A nanobody against the bS18 acetyltransferase, variant by variant

A methionine on a loop of the target, gripped by aromatic and aliphatic side chains of the nanobody, was the landmark of this site. The target was [ribosomal protein bS18]-alanine N-acetyltransferase from Gammaproteobacteria. Every structure and outcome here came from prediction, and none was measured.

Target sequence: MLTDPDFLPLRPMTEADLAAIMAIEARAFPFPWTARIFADCLKHHYSCWIYEENGVLTGYAAMMFVMDEMHLLNICIDPERQGKGLGSRLLSTLERIARAANATMCFLEVRQSNFSAIRLYLNTGFNEIGVRKGYYPALVGREDAIVMAKTLL

Starting nanobody: EVQLVESGGGLVQPGGSLRLSCAASGFTVGSVFMAWYRQAPGKGRELVAGISSSDITYYADSVKGRFTISRDNAKNTLYLQMNSLRPEDTAVYYCAAFIKEGDDSPPLWHWGQGTLVTVSS

Numbering runs sequentially along each chain, not by an antibody scheme. At the start, the binder's Phe33, Leu47 and Tyr58 surrounded that methionine, Met67, while its third binding loop, CDR3, reached across the target's strands to a helix and nearby loops. Each variant carried replacements in the binder and was compared with the reference, the best design up to that point.

Variant 1. Y58L, in CDR2, was inferior by the score. Tyr58 had rested against the target's Met67 and Asp68 and hydrogen-bonded to Asp68. Leucine has neither the ring nor the hydroxyl, which may explain the loss, but the variant could not be placed reliably on the target.

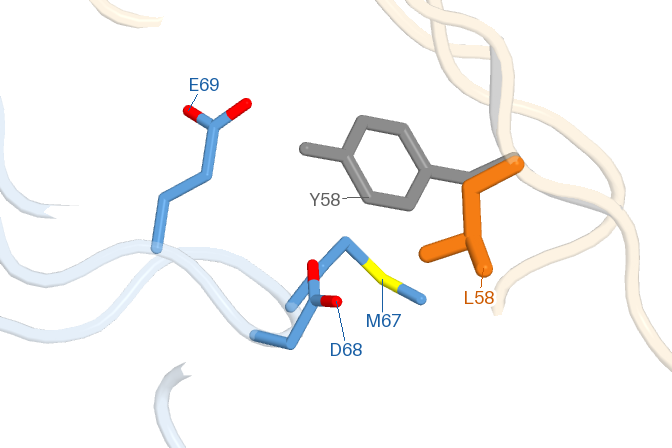
Y58L laid onto the earlier pose, with the old side chain gray, the new one orange, and the target's Met67, Asp68 and Glu69 blue. Only one of the repeated predictions is pictured each time, with dashes for its possible hydrogen bonds; a bond that most other predictions lack is treated as absent in the text.

Variant 2. Pairing V32E in CDR1 with Y58F left the score about level, and the reference stayed. Val32 had only grazed the target's Arg132. Phenylalanine keeps the ring but lacks the hydroxyl, so the ring may matter more, although the second replacement and an uncertain pose weaken that inference.

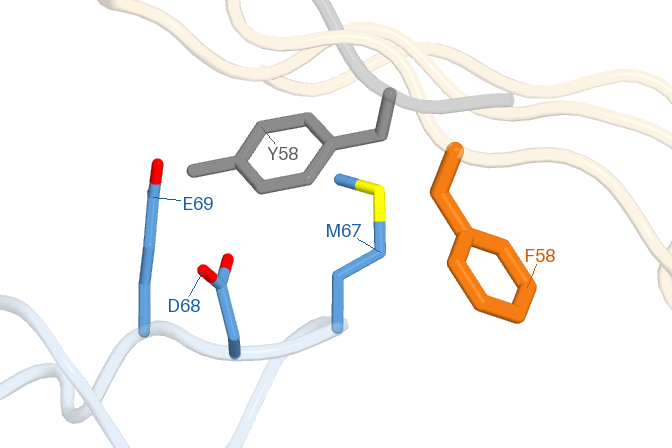
Y58F beside the target's Met67, Asp68 and Glu69.

Variant 3. With P107E in CDR3, the design scored as inferior. Pro107 had lain against the target's Leu73, its backbone hydrogen-bonded to Tyr46. No dependable pose emerged, but a flexible, charged side chain plausibly suited that nonpolar contact less than proline's rigid ring.

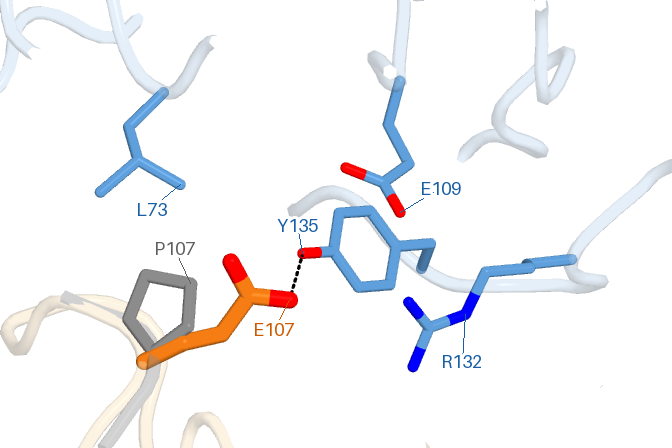
P107E with the target's Leu73, Glu109, Arg132 and Tyr135.

Variant 4. The CDR2 replacement S52D proved inferior to the reference. Ser52 had sat just within reach of the target's Glu69. Repulsion between carboxylates was one possible cause and crowding another, and the pose was too uncertain to separate them.

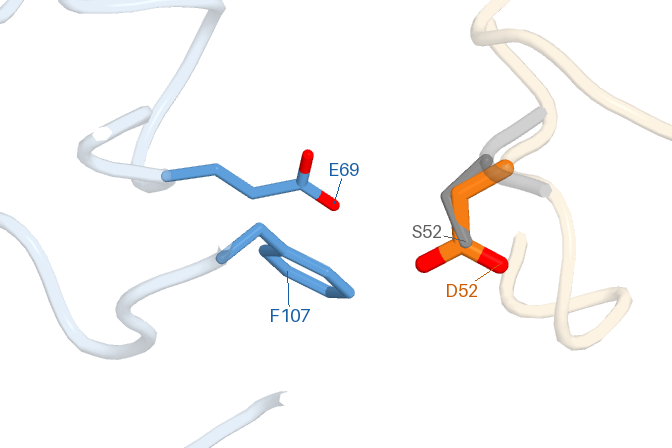
S52D laid onto the earlier pose, near the target's Glu69 and Phe107.

Variant 5. P106A and L108F, both in CDR3, roughly tied with the reference and were not kept. Pro106 had nestled against the target's helical residues Ile37, Asp40 and Cys41, whereas alanine only brushed Ile37 and Cys41. Phe108 met the target's His44 as leucine had. Elsewhere, the binder's Tyr58 lost its hydrogen bond to Asp68, and its Phe98 lost contact with Val66. The contacts did not explain why the score held.

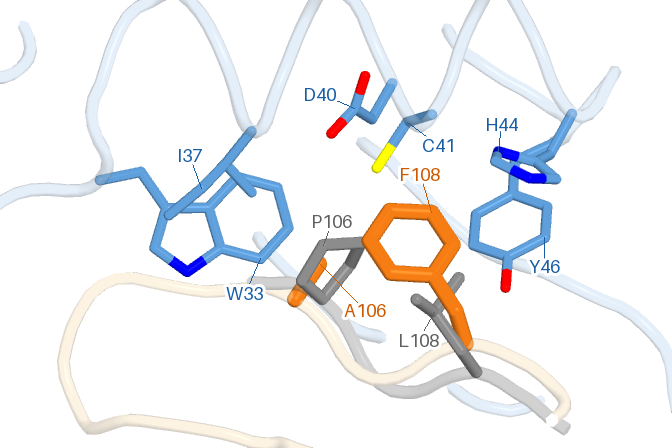
P106A and L108F with the target's Ile37, Asp40, Cys41 and His44.

Variant 6. S52R was inferior by the score. Arginine might have paired with the target's Glu69, which serine had skimmed, but no reliable pose was found. Since both charges had now fared poorly here, size seemed a likelier cause than charge.

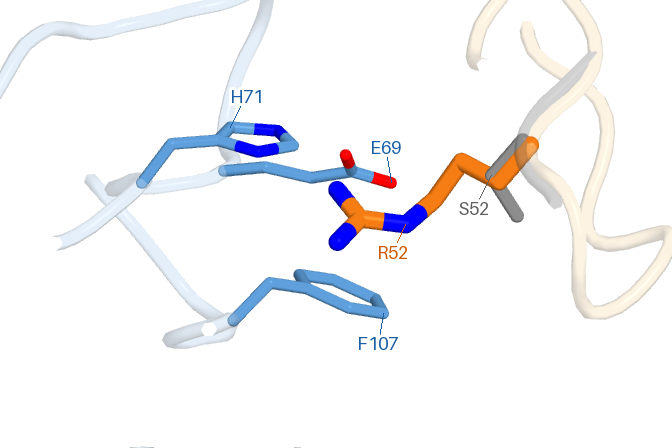
S52R laid onto the earlier pose, near the target's Glu69, His71 and Phe107.

Variant 7. Combining K100R and P107I in CDR3 gave an inferior design. Lys100 had leaned on the target's Tyr135, and Pro107 on Leu73. Arginine preserves the charge and isoleucine the nonpolar character, so shape may have mattered, but the pose was doubtful and neither replacement could be blamed alone.

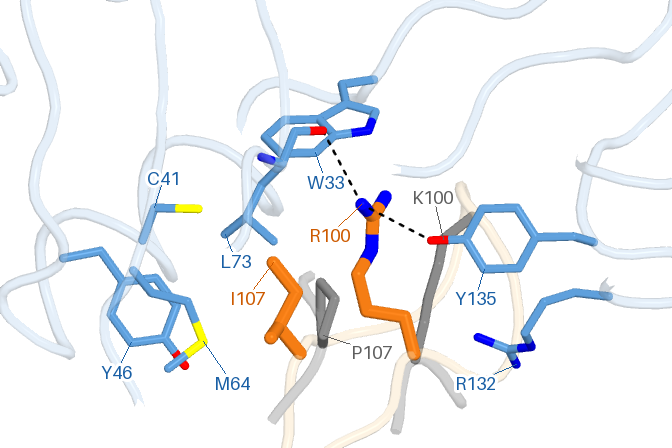
K100R and P107I with the target's Tyr46, Leu73, Arg132 and Tyr135.

Variant 8. S54T, in CDR2, was superior by the score and became the reference. Serine had scarcely reached Phe107, on a target strand, whereas threonine packed against it. The added methyl group probably supplied nonpolar surface for the ring while the hydroxyl was retained.

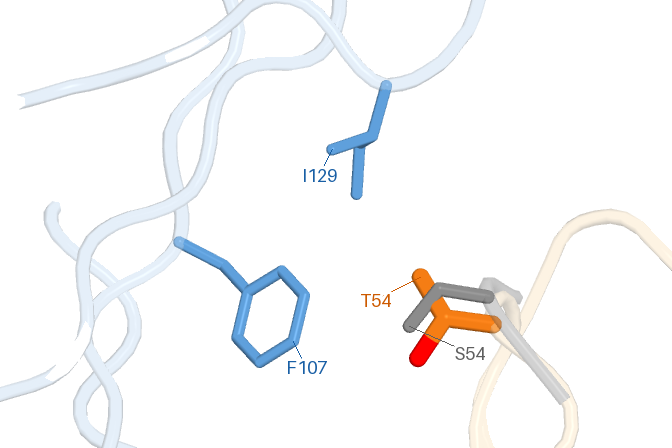
S54T beside the target's Phe107 and Ile129.

Variant 9. T54V together with D103V in CDR3 came out far inferior. Thr54 had contacted the target's Phe107, while Asp103 had lain against Pro137 and formed a salt bridge with Arg142. The valines removed both a hydroxyl and a charge. Losing the salt bridge was a plausible cause, but it was not isolated and the new pose was unreliable.

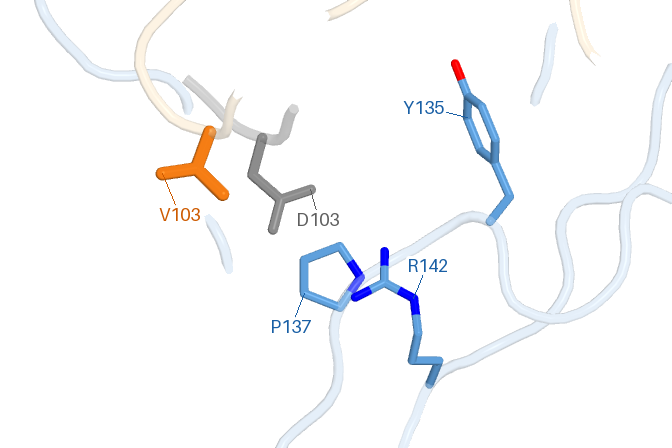
D103V with the target's Tyr135, Pro137 and Arg142.

Variant 10. The score placed S53E in CDR2 with D104S in CDR3 as far inferior. Ser53 had made no lasting contact, but Asp104 had hydrogen-bonded to the target's Thr34 and formed a salt bridge with Arg36. Serine cannot supply that charge, though without a trustworthy pose the new glutamate remained a suspect too.

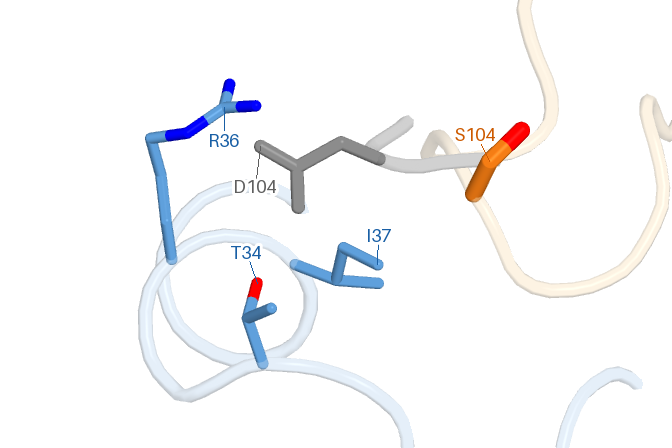
D104S with the target's Thr34, Arg36 and Ile37.

Variant 11. S31D in CDR1 and I99V in CDR3 made a far superior design, and both were carried forward. Asp31 kept serine's backbone hydrogen bond to the target's Arg132 and also packed against that residue. Position 99 had no stable target contact before or after. An acid near the arginine may have helped, but the pair shared the credit.

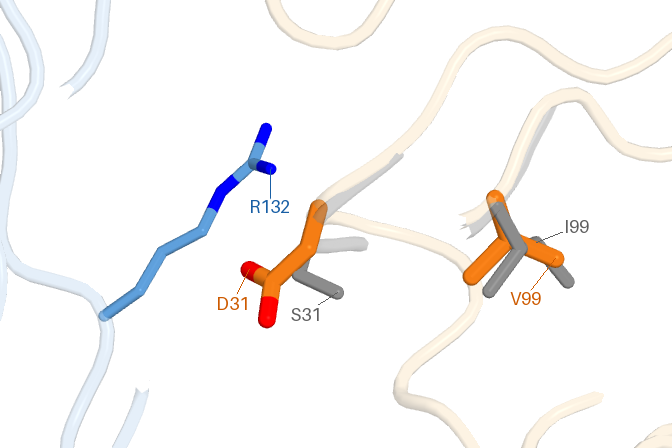
S31D and I99V, shown with the target's Arg132.

Variant 12. P107V was far inferior by the score. Proline's contacts with the target's Tyr46 and Leu73 gave way to an unsettled pose. Because valine is nonpolar and similar in size, the result suggested that proline's restraint on the backbone mattered.

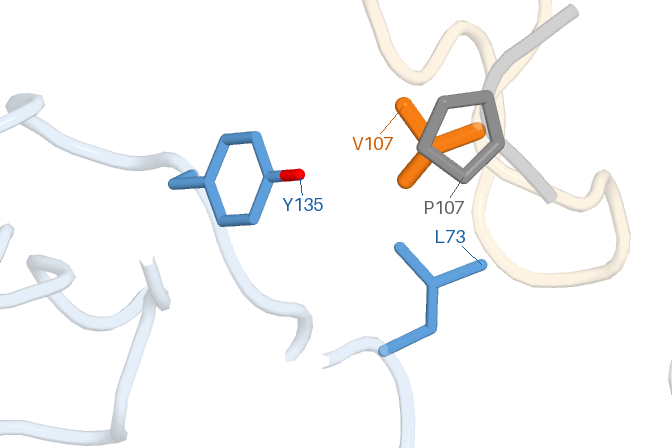
P107V near the target's Leu73 and Tyr135.

Variant 13. With L108I, the design ranked as far inferior. Isoleucine still lay against the target's His44, but the binder's Asp104 lost its hydrogen bond to Thr34. Branching closer to the backbone may have disturbed CDR3, showing how even an isomer can affect contacts several residues away.

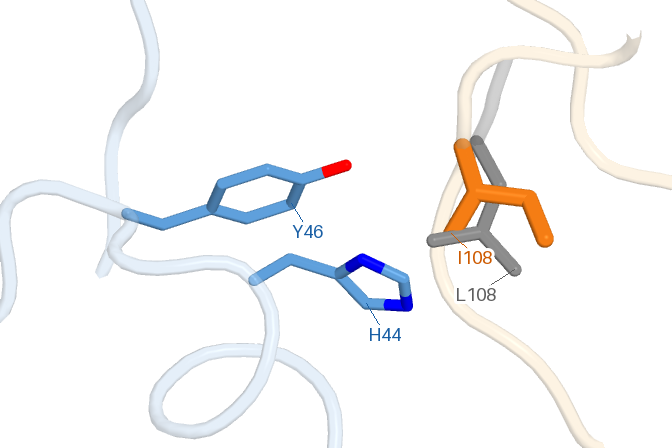
L108I beside the target's His44 and Tyr46.

Variant 14. Y58R, D104E and P107I together were far inferior to the reference. The original residues had hydrogen-bonded to the target's Asp68, Thr34 and Tyr46, respectively. The variant lost an aromatic ring, lengthened an acid and freed the backbone at once, and it had no credible pose to show which mattered.

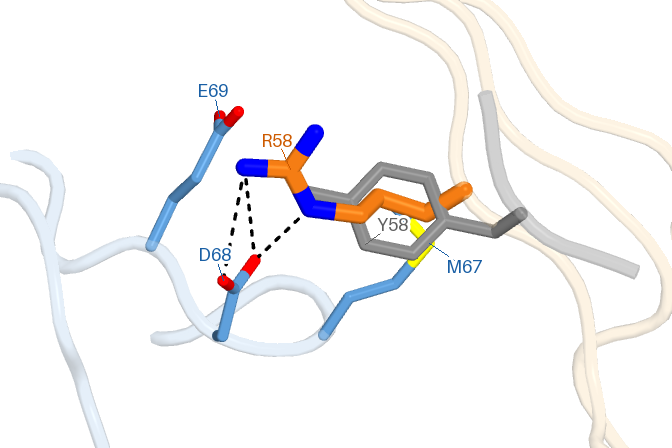
Y58R with the target's Met67, Asp68 and Glu69.

Variant 15. D31E and F33W in CDR1, with F98W in CDR3, scored as superior and formed the new reference. The longer Glu31 traded the backbone hydrogen bond to the target's Arg132 for a salt bridge. Trp33 kept phenylalanine's packing against Val66, Met67 and Glu69 and added a hydrogen bond to Glu69. Trp98 still covered the target's Met64 and Val66, but also reached His71 and Leu73 and hydrogen-bonded to Tyr46. Tryptophan's broad ring and NH donor plausibly suited this partly polar surface, although no replacement was tested alone.

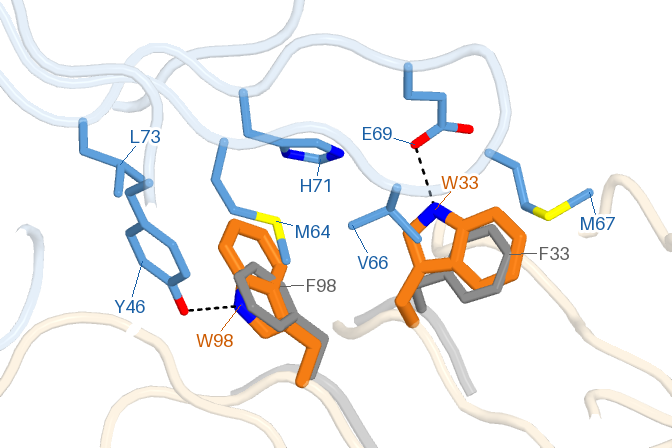
F98W and F33W with the target's Tyr46, Met64, Val66, Met67, Glu69, His71 and Leu73.

Variant 16. By the score, P107D was far inferior. The binder shifted on the target, and aspartate only grazed Tyr135, losing proline's contacts with Tyr46 and Leu73. A backbone hydrogen bond needs no particular side chain, so its loss again suggested that proline had been positioning the loop.

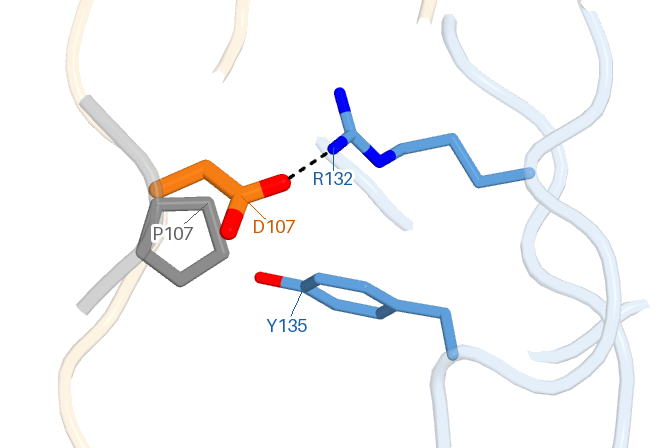
P107D near the target's Arg132 and Tyr135, with the old binder laid onto the new pose.

Variant 17. S52Y yielded a far inferior design. Where serine had lightly touched the target's Glu69, tyrosine packed against Phe107. The binder's Glu31 regained a backbone hydrogen bond to Arg132 but lost its salt bridge and packing there. Its Trp98 gained packing against Tyr46, while its Trp33 lost packing against Glu69. The bulky ring seemed to win contacts at its neighbours' expense.

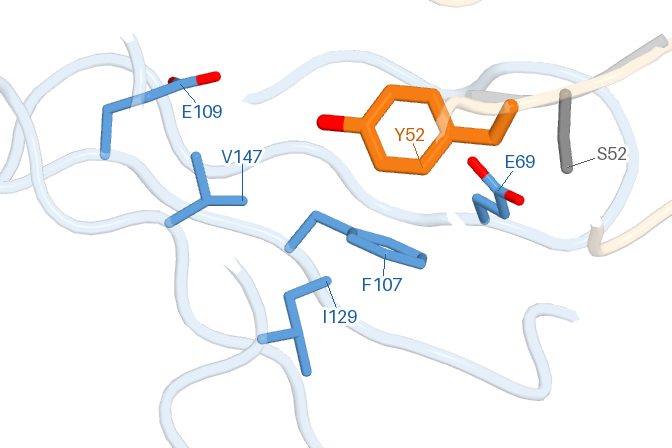
S52Y among the target's Glu69, Phe107, Glu109, Ile129 and Val147.

Variant 18. W33Q with P107L was far inferior by the score. Glutamine can form hydrogen bonds but lacks the ring that had covered the target's Val66 and Met67, and leucine lacks the rigidity proline had offered beside Tyr46 and Leu73. Either could have contributed, and the pose was unresolved.

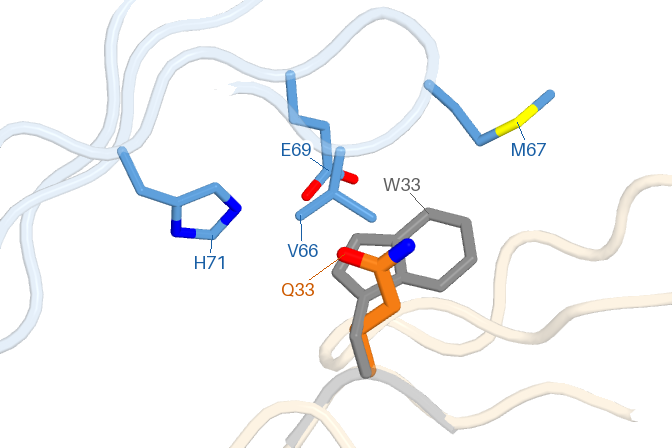
W33Q laid onto the earlier pose, with the target's Val66, Met67, Glu69 and His71.

The best design overall was variant 15, which carried S31E, F33W, S54T, F98W and I99V relative to the start. It was far superior to the start by the score, and its interface was predicted with confidence.

Final nanobody: EVQLVESGGGLVQPGGSLRLSCAASGFTVGEVWMAWYRQAPGKGRELVAGISSTDITYYADSVKGRFTISRDNAKNTLYLQMNSLRPEDTAVYYCAAWVKEGDDSPPLWHWGQGTLVTVSS

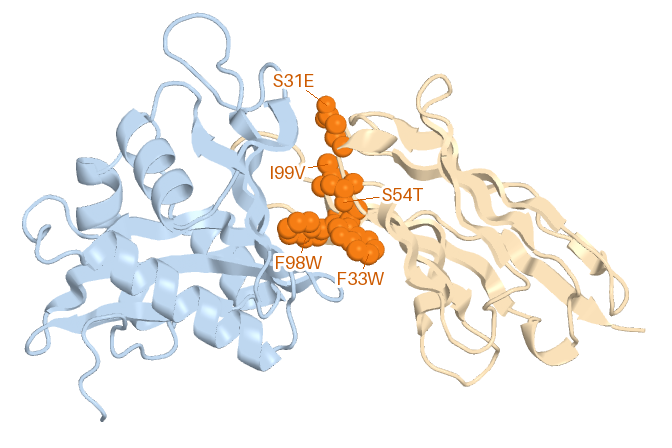
The final complex, with the target pale blue, the binder pale orange, and side chains that differ from the start as orange spheres.

For this target, the predictions favored an aromatic core: tryptophans at binder positions 33 and 98 and a ring at 58, supported by Leu47 and Trp109, over the target's Met64, Val66 and Met67. Around that core they favored acids at 31 and 103, facing the target's Arg132 and Arg142, and at 104, which kept its hydrogen bond to Thr34 though not its initial salt bridge. The evidence for the tryptophans and acids came from combined replacements.

Single replacements spoke more directly for threonine at 54 against the target's Phe107, proline at binder position 107 against Tyr46 and Leu73, and a small serine at 52. At 108, facing His44, they favored leucine over isoleucine. For predicted binding, the changes to avoid were replacing Pro107, putting bulk or charge at 52, removing the ring at 58 and, less certainly, stripping the acids from CDR3.